# Fitting an antibody to a greasy, charged helical surface

A surface that mixes leucines and alanines with charged side chains poses a chemical problem: a binder must cover the hydrocarbon without cutting the charges off from water, unless it supplies partners for them. Our example is a largely helical site on a putative bacterial pterin-4-alpha-carbinolamine dehydratase, and our binder is an antibody Fv. Every structure here, and every change in binding, comes from prediction rather than measurement.

Target: MKEAFFMCAALTQSQIEEALKGLDGWSVEHAKLLKVYKLKDFKAALAFINLIGALAERLDHHPEIHNSWNRVTLRLCTHDAGGQITEKDLTLARAIQSVSLP

Starting design: VH: QVQLVQSGAEVRKPGASVTVSCKTSGYTFTDGNIVWVRQAPGQGLEWMGVILIEGNLKYFAQKFKGRVTLTRDTSTSTVFMELSSLRSDDTAIYYCAREVERYYDGKYIWIIDFWGQGTLVTVSS VL: DIVMTQSPLSLPVTPGEAASISCRSSQSLQLTKGIYLLDWYLQKPGQSPQLLIYLTSNRHTGVPHRFSGSGSGTEFTLKISRVEAEDVGVYYCMQSLQLFTFGQGTKVEIK

In silico complex, binder last:
Amino acid sequence: MKEAFFMCAALTQSQIEEALKGLDGWSVEHAKLLKVYKLKDFKAALAFINLIGALAERLDHHPEIHNSWNRVTLRLCTHDAGGQITEKDLTLARAIQSVSLP
Amino acid sequence: QVQLVQSGAEVRKPGASVTVSCKTSGYTFTDGNIVWVRQAPGQGLEWMGVILIEGNLKYFAQKFKGRVTLTRDTSTSTVFMELSSLRSDDTAIYYCAREVERYYDGKYIWIIDFWGQGTLVTVSS
Amino acid sequence: DIVMTQSPLSLPVTPGEAASISCRSSQSLQLTKGIYLLDWYLQKPGQSPQLLIYLTSNRHTGVPHRFSGSGSGTEFTLKISRVEAEDVGVYYCMQSLQLFTFGQGTKVEIK
Repeated sequence: MKEAFFMCAALTQSQIEEALKGLDGWSVEHAKLLKVYKLKDFKAALAFINLIGALAERLDHHPEIHNSWNRVTLRLCTHDAGGQITEKDLTLARAIQSVSLP
Repeated sequence: QVQLVQSGAEVRKPGASVTVSCKTSGYTFTDGNIVWVRQAPGQGLEWMGVILIEGNLKYFAQKFKGRVTLTRDTSTSTVFMELSSLRSDDTAIYYCAREVERYYDGKYIWIIDFWGQGTLVTVSS
Repeated sequence: DIVMTQSPLSLPVTPGEAASISCRSSQSLQLTKGIYLLDWYLQKPGQSPQLLIYLTSNRHTGVPHRFSGSGSGTEFTLKISRVEAEDVGVYYCMQSLQLFTFGQGTKVEIK
């Protein structure tokens, strides 16, 4: 039982708040990590979405992606944890945050 | 037989740019990605960026933002790394390396399995 | 960013003896249950790096069985059961969970 919680355990509000200090522009909305990116244009937004997709595939953890014109909204949660935020969500957010785009 | 063959040594002055080529053979070019890593004299390995060949997608370490350009030529199976605004602390050996996807225990994982011979870039002040 | 710390940074060894290299990460390298994104490379003198161990414990093709890797979470170890002269060089661990970060390297030399 403990291994399942260890892998997919929901983070406490205190843990999430501490993690957000290192995740500029990320916030919590409806129990999901959220960040909005505003790109130069639609072509840049699509390129960014594809890059996020590649990172998500490498980490085997996938975001909700919403795109309107030059705006991309990412929402992260863990389905296996009842749709709550886990360390998997933080790992993906940190990877996205660490990338320097072309 | 997988090979990554890099262009020869370069000497540049501060402020210039340099391009290092990496010609691949022995595998289907679009089945792998190319990772760039450098090593300053007597120092460790430092990742610079990666080009995902099939989709022509690129991402870079924050340290190099705006200074590294990665391109590919699929007709010659070659990747090019350009480093601009050179400084003396950019003197290093620059490596290209192949990254490939492998299926492992129900997951796709990525490994860096072959490296080029390295290209010495010297930036003299 | 994930910081990778190796120890020792210099490891003089006598041929035939065991060697052990430690690698610590500032964050867990777990991708999923039982899979940690930690690889080991050897750079022999004057050569390019070569892959030794991937995913903590899997020997790459052609790597001698005297090399073994272990670990989980933030703590990882590369062991050489009986060091040979051809094993000299610099050993690097690398994490690939959050982009790529190498440890500082451990120089193995014959004393």

Numbering runs sequentially along each chain. Binder residues are labelled heavy or light, and all others belong to the target. Each round mutates the working design, the best one so far.

## The heavy CDR-H2 edge

Round 1 sets heavy L57→M against the starting design, and the predicted advantage goes to the starting design. The leucine, in CDR-H2, rests against target N50, while the longer methionine also reaches L51 and A54. Nearby, however, heavy F60 loses its backbone hydrogen bond with S100 and its contact with P102, and heavy Q62 slips off S100. The extra reach may cost some fit along the target's C-terminal tail.

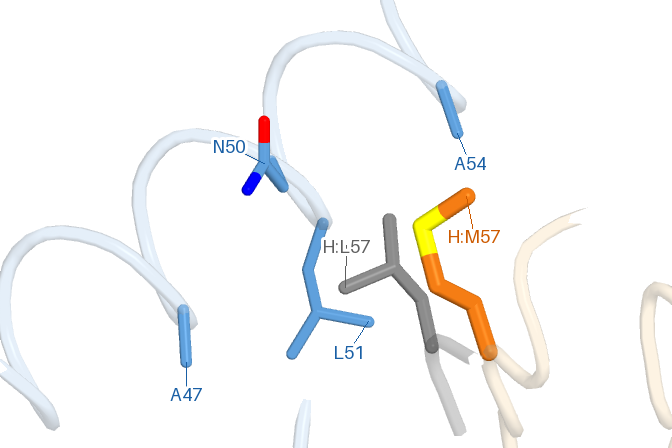
Heavy L57→M beside target N50, L51 and A54, with the old side chain gray, the new one orange and target residues blue. Dashes in these pictures mark polar contacts in a single prediction; the text follows the consensus of the predictions, so the two can differ.

If round 2's heavy L57→Y and heavy K107→N go ahead, the working design is expected to remain the better binder. Tyrosine covers the same patch as methionine, and the same tail contacts disappear. In CDR-H3, neutral asparagine gives up the lysine's salt bridge with target D60. New contacts, including one from light T32 to F6, do not compensate, and either mutation could be responsible.

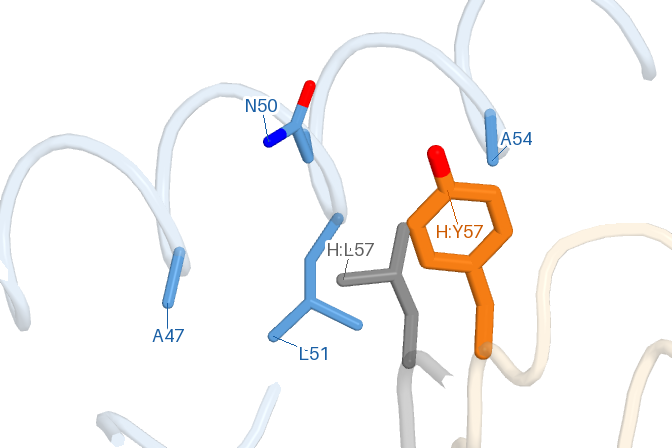
Heavy L57→Y among target A47, N50, L51 and A54.

## The CDR3 loops and their neighbors

In round 3, the sequence containing light L97→Q is predicted to bind more loosely. Both side chains meet target T91 from CDR-L3, but an amide is harder to strip of water and may suit this spot less well. Heavy F60, Q62 and K65 also lose tail contacts, suggesting that the effect spreads across the interface.

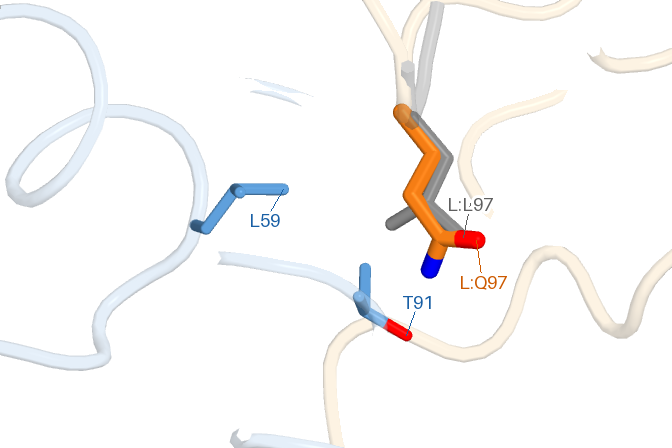
Light L97→Q near target L59 and T91.

With heavy D105→R engineered in for round 4, the target should find an essentially unchanged partner. The CDR-H3 aspartate has no lasting contact, and arginine only grazes target E3. Light T32 gains F6 while light K33 loses E3. Reversing a charge probably matters little this far out, and the mutation is not kept.

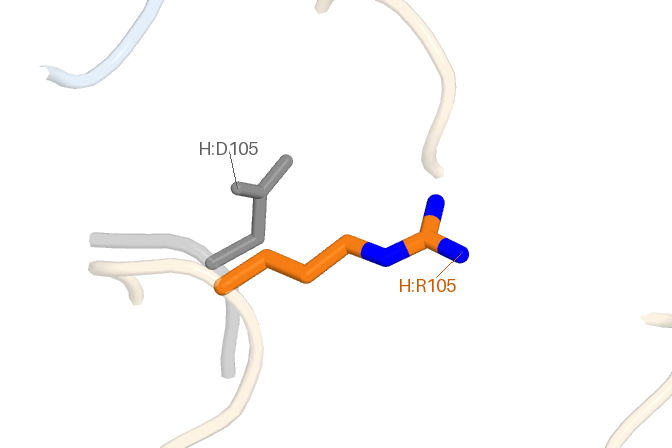
Heavy D105→R, with no target residue close enough to draw.

Round 5 compares heavy Y59→D plus light Q30→N with the working design, and the prediction favors the working design by a wide margin. The variant cannot be placed reliably, so we reason from the old contacts. Heavy Y59 lies against target L51, L55 and V99 and hydrogen-bonds to R58, whereas light Q30 only brushes F6. Trading a ring for a short carboxylate on a greasy patch is the likelier cause, though it is not tested alone.

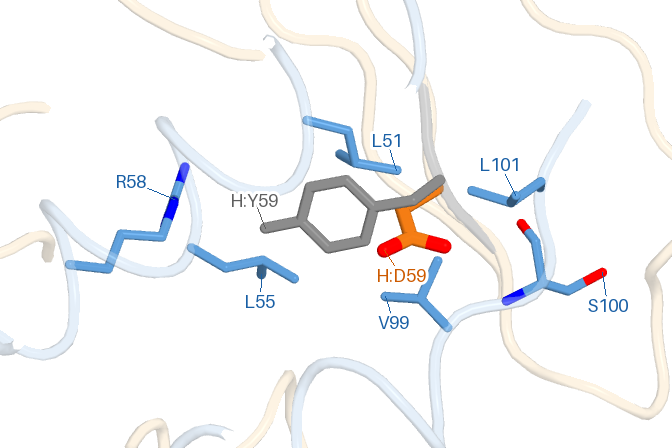
Heavy Y59→D laid onto the earlier pose, near target L51, L55, R58 and V99.

If round 6 introduces heavy K107→Q, light L31→Y and light L99→I, the working design is predicted to be the far better binder. No trustworthy complex emerges. The mutations remove the charge paired with target D60, enlarge the residue against L59, and move a branch closer to the backbone beside S98 and V99. We cannot apportion the loss.

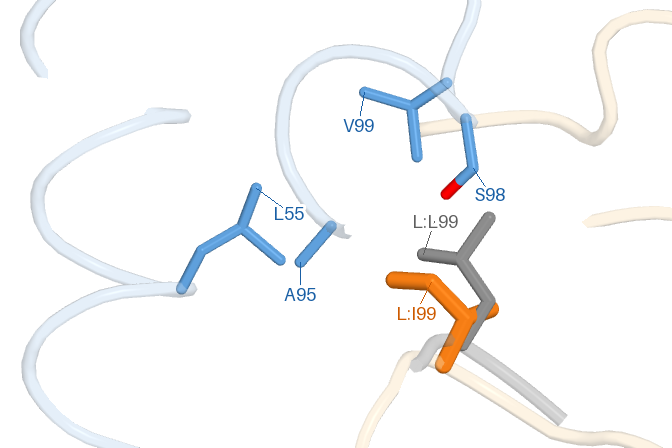
Light L99→I near target L55, A95, S98 and V99.

Round 7's sequence, containing heavy D105→R, light Q98→L and light L99→A, is predicted to bind more tightly. Light Q98 lay against target R94 and hydrogen-bonded to S98; leucine gives up that bond but covers both R94 and A95. Light A99 only skims S98 and V99, while heavy Q62 gains a hydrogen bond to the Q97 backbone and contact with V99.

Heavy R105 makes no lasting contact and was neutral alone, which points toward the light-chain pair. Leucine plausibly suits alanine and the hydrocarbon stem of arginine, and its smaller neighbor may let the helix settle closer. All three mutations enter the working design.

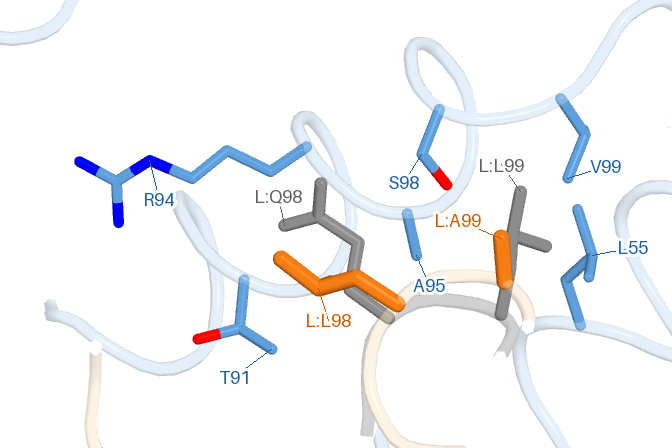
Light Q98→L and light L99→A beside target R94, A95, S98 and V99.

Engineer in heavy I53→V, light Q30→L and light A99→L for round 8, and the target is expected to find about the same partner. Heavy position 53 stays clear of the target, light position 30 meets F6 either way, and the restored leucine merely brushes L55 and S98. Heavy Y59 gains a hydrogen bond to the L51 backbone, while heavy F60 and Q62 lose theirs to S100 and Q97. Evidently neither light A99 nor the heavy F60 bond is indispensable. Nothing is carried forward.

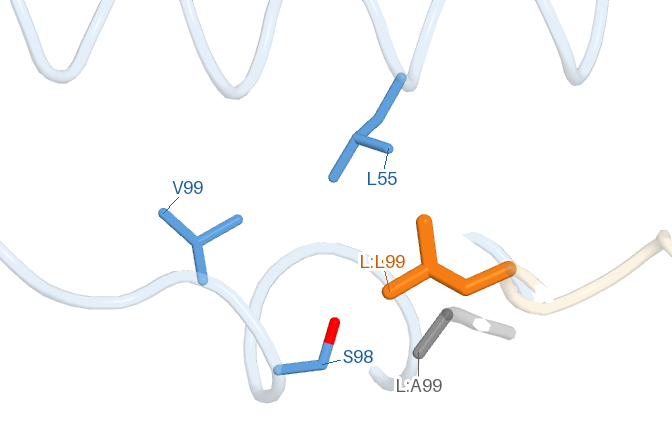
Light A99→L near target L55, S98 and V99.

## Around target R58 and the adjoining helix

In round 9, heavy L52→P with light L97→F faces the working design, and the predicted advantage lies heavily with the working design. Heavy L52 sits lightly against target A54 and R58, and light L97 fits against L59 and T91. Proline could distort CDR-H2, and phenylalanine could crowd its site, but without a dependable model both remain guesses.

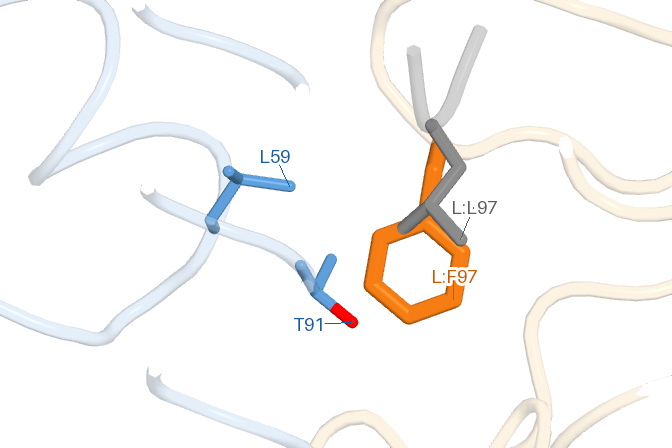
Light L97→F beside target L59 and T91.

Should round 10's heavy N33→F, heavy W110→D and light Q30→Y go ahead, the working design is expected to bind far better. Again the placement is uncertain. Both heavy positions border target R58: N33 grazes it from CDR-H1, and W110 lies against it from CDR-H3. Aspartate offers an opposite charge but discards the broad ring. Tyrosine also adds bulk near F6, and this round cannot separate the effects.

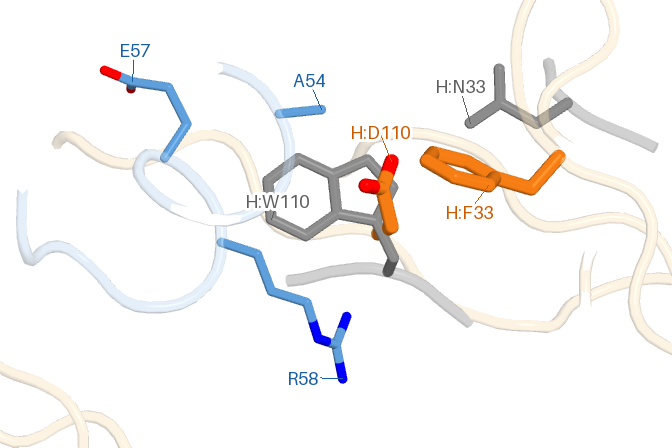
Heavy W110→D and heavy N33→F around target A54, E57 and R58.

The round 11 sequence, with heavy L52→F and heavy L57→N, is predicted to bind much more loosely. It has no convincing bound arrangement. One mutation puts a ring where leucine just reaches target A54 and R58; the other puts an amide where leucine covers N50 and L51. Crowding, lost hydrophobic contact or both may be involved.

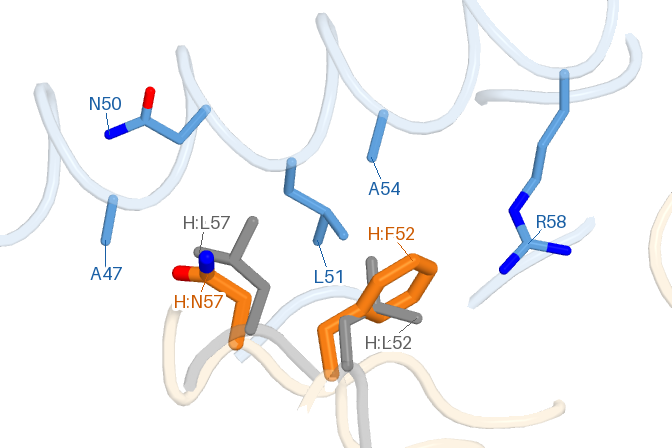
Heavy L57→N and heavy L52→F laid onto the earlier pose, near target N50, L51, A54 and R58.

With heavy L52→Q alone in round 12, the target is expected to find a looser partner. Glutamine still grazes A54 but no longer R58, and light Q30 loses F6. Together with the proline and phenylalanine variants, this suggests that leucine's shape and nonpolar character matter here despite its faint contact.

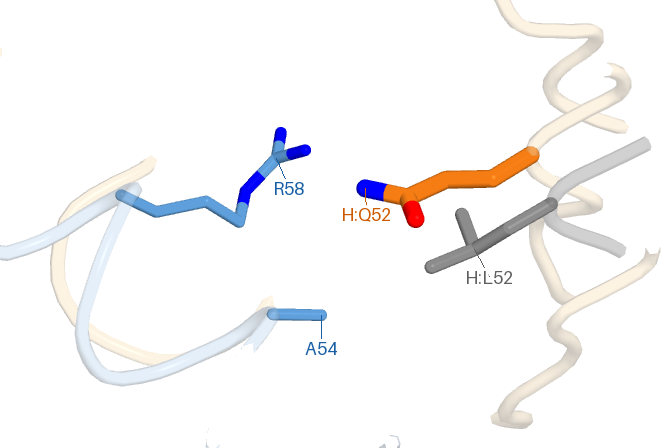
Heavy L52→Q near target A54 and R58.

Round 13 weighs light F100→P against the working design, and the predicted advantage goes to the variant. The phenylalanine only skims target R58, and proline makes no lasting contact. Light A99 now sits against S98, while heavy Y59 loses L51. These contacts hardly explain the gain; proline may restrain CDR-L3 in a useful shape. It joins the working design.

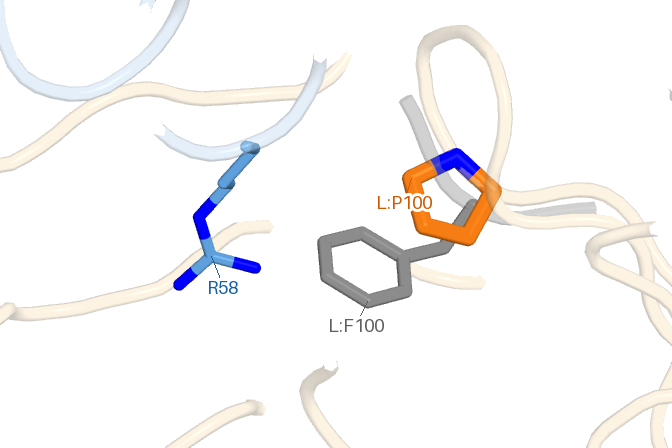
Light F100→P near target R58.

## CDR-H2 and CDR-H1

If heavy L57→S, K58→R and Y59→H go ahead in round 14, the working design is predicted to stay far ahead. The variant's position is unresolved. Arginine keeps the charge of a lysine that only brushes target L51 and P102. Serine and histidine, however, shrink the nonpolar cover over L51, L55 and V99, and histidine may miss the tyrosine's hydrogen bond to R58. That pair is the more plausible cause.

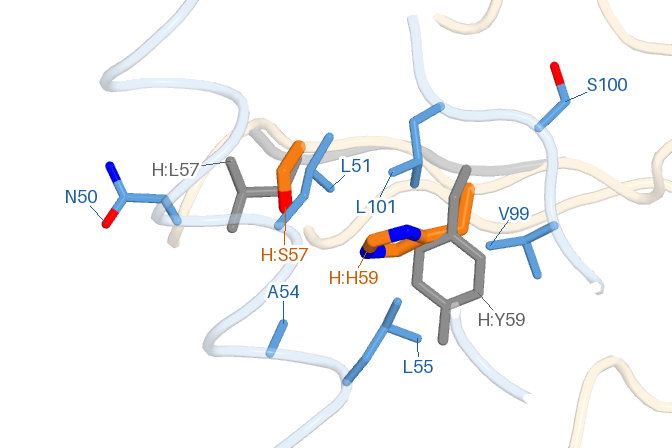
Heavy Y59→H and heavy L57→S laid onto the earlier pose, near target N50, L51, L55 and V99.

In round 15, the sequence containing heavy L57→M and heavy K58→S is predicted to bind about as tightly as before. Methionine meets target N50 and L51 just as leucine does, and serine brushes L101 and P102. Heavy Y59 regains L51 and heavy F60 gains L101, while heavy Q62 loses its contact with S100. Unlike in round 1, the heavy F60 backbone bond survives, so methionine's cost seems to depend on its surroundings. Neither mutation is kept.

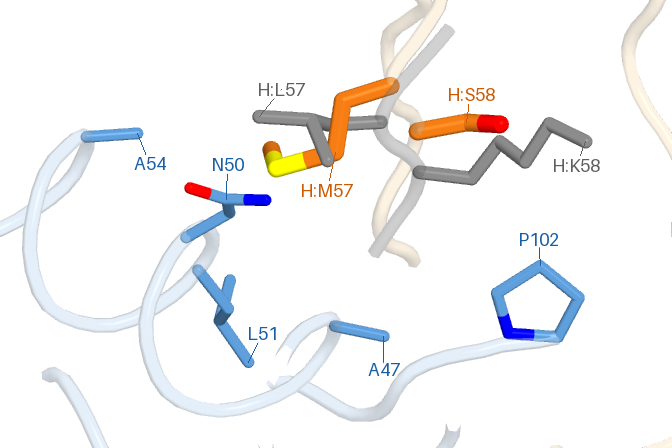
Heavy L57→M and heavy K58→S near target N50, L51, A54 and P102.

Engineer heavy N33→F alone in round 16, and the target is expected to find a far looser partner. No reliable complex forms in the model. The small asparagine sits at the edge of R58, where a ring might disrupt that arginine's pairing with heavy E99. This mutation could account for round 10 by itself, leaving the effect of heavy W110→D unknown.

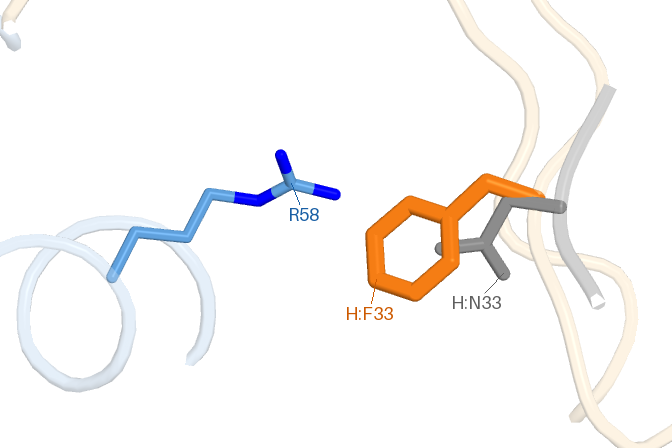
Heavy N33→F laid onto the earlier pose, beside target R58.

Round 17 puts heavy G55→L with heavy K58→S against the working design, and the prediction favors the variant. Glycine had no lasting contact, whereas leucine just reaches target N50. Serine, like lysine, grazes L51 and P102. The clearer gains are next door, where heavy L57 adds A47 and heavy Y59 adds L101. The loop may seat better over the hydrophobic patch, though neither mutation is isolated. Both are kept.

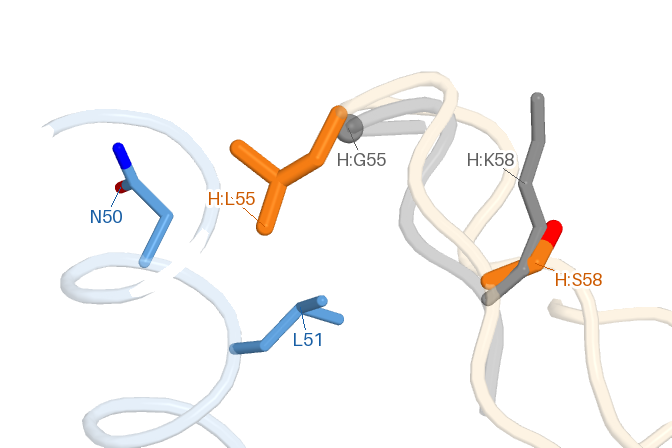
Heavy K58→S and heavy G55→L near target N50 and L51.

## The whole interface

The best design overall comes from round 17, carrying heavy G55→L, K58→S and D105→R with light Q98→L, L99→A and F100→P. It is predicted to bind far better than the start, with a confidently modelled interface.

Final design: VH: QVQLVQSGAEVRKPGASVTVSCKTSGYTFTDGNIVWVRQAPGQGLEWMGVILIELNLSYFAQKFKGRVTLTRDTSTSTVFMELSSLRSDDTAIYYCAREVERYYRGKYIWIIDFWGQGTLVTVSS VL: DIVMTQSPLSLPVTPGEAASISCRSSQSLQLTKGIYLLDWYLQKPGQSPQLLIYLTSNRHTGVPHRFSGSGSGTEFTLKISRVEAEDVGVYYCMQSLLAPTFGQGTKVEIK

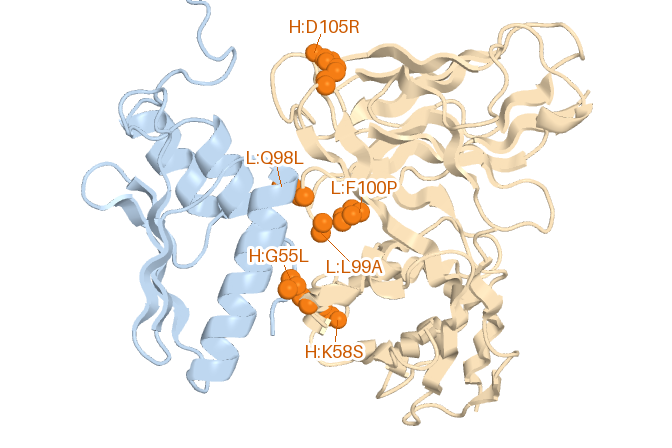
The final complex, with the target pale blue, the binder pale orange and mutated side chains as orange spheres.

The predictions favor nonpolar cover for the helices: leucine at heavy 57 over target A47, N50 and L51, tyrosine at heavy 59 over L55, V99 and L101, and leucines at light 31, 97 and 98 against L59, T91 and the R94–A95 pair. Target R58 is held by the heavy E99 salt bridge, the heavy Y59 hydrogen bond and the heavy W110 ring, while target D60 pairs with heavy K107. The framework serves the tail, with heavy F60 and Q62 hydrogen-bonding to its backbone and heavy K65 resting against S100.

Just behind these contacts, the predictions favor leucine at heavy 52 and proline at light 100, while light 99 accepts alanine or leucine. They argue against a bulky ring at heavy 33 and glutamine at heavy 52 or light 97. Less certainly, because those mutations came in groups, they also discourage small polar residues at heavy 57 and 59 and removing the charge at heavy 107.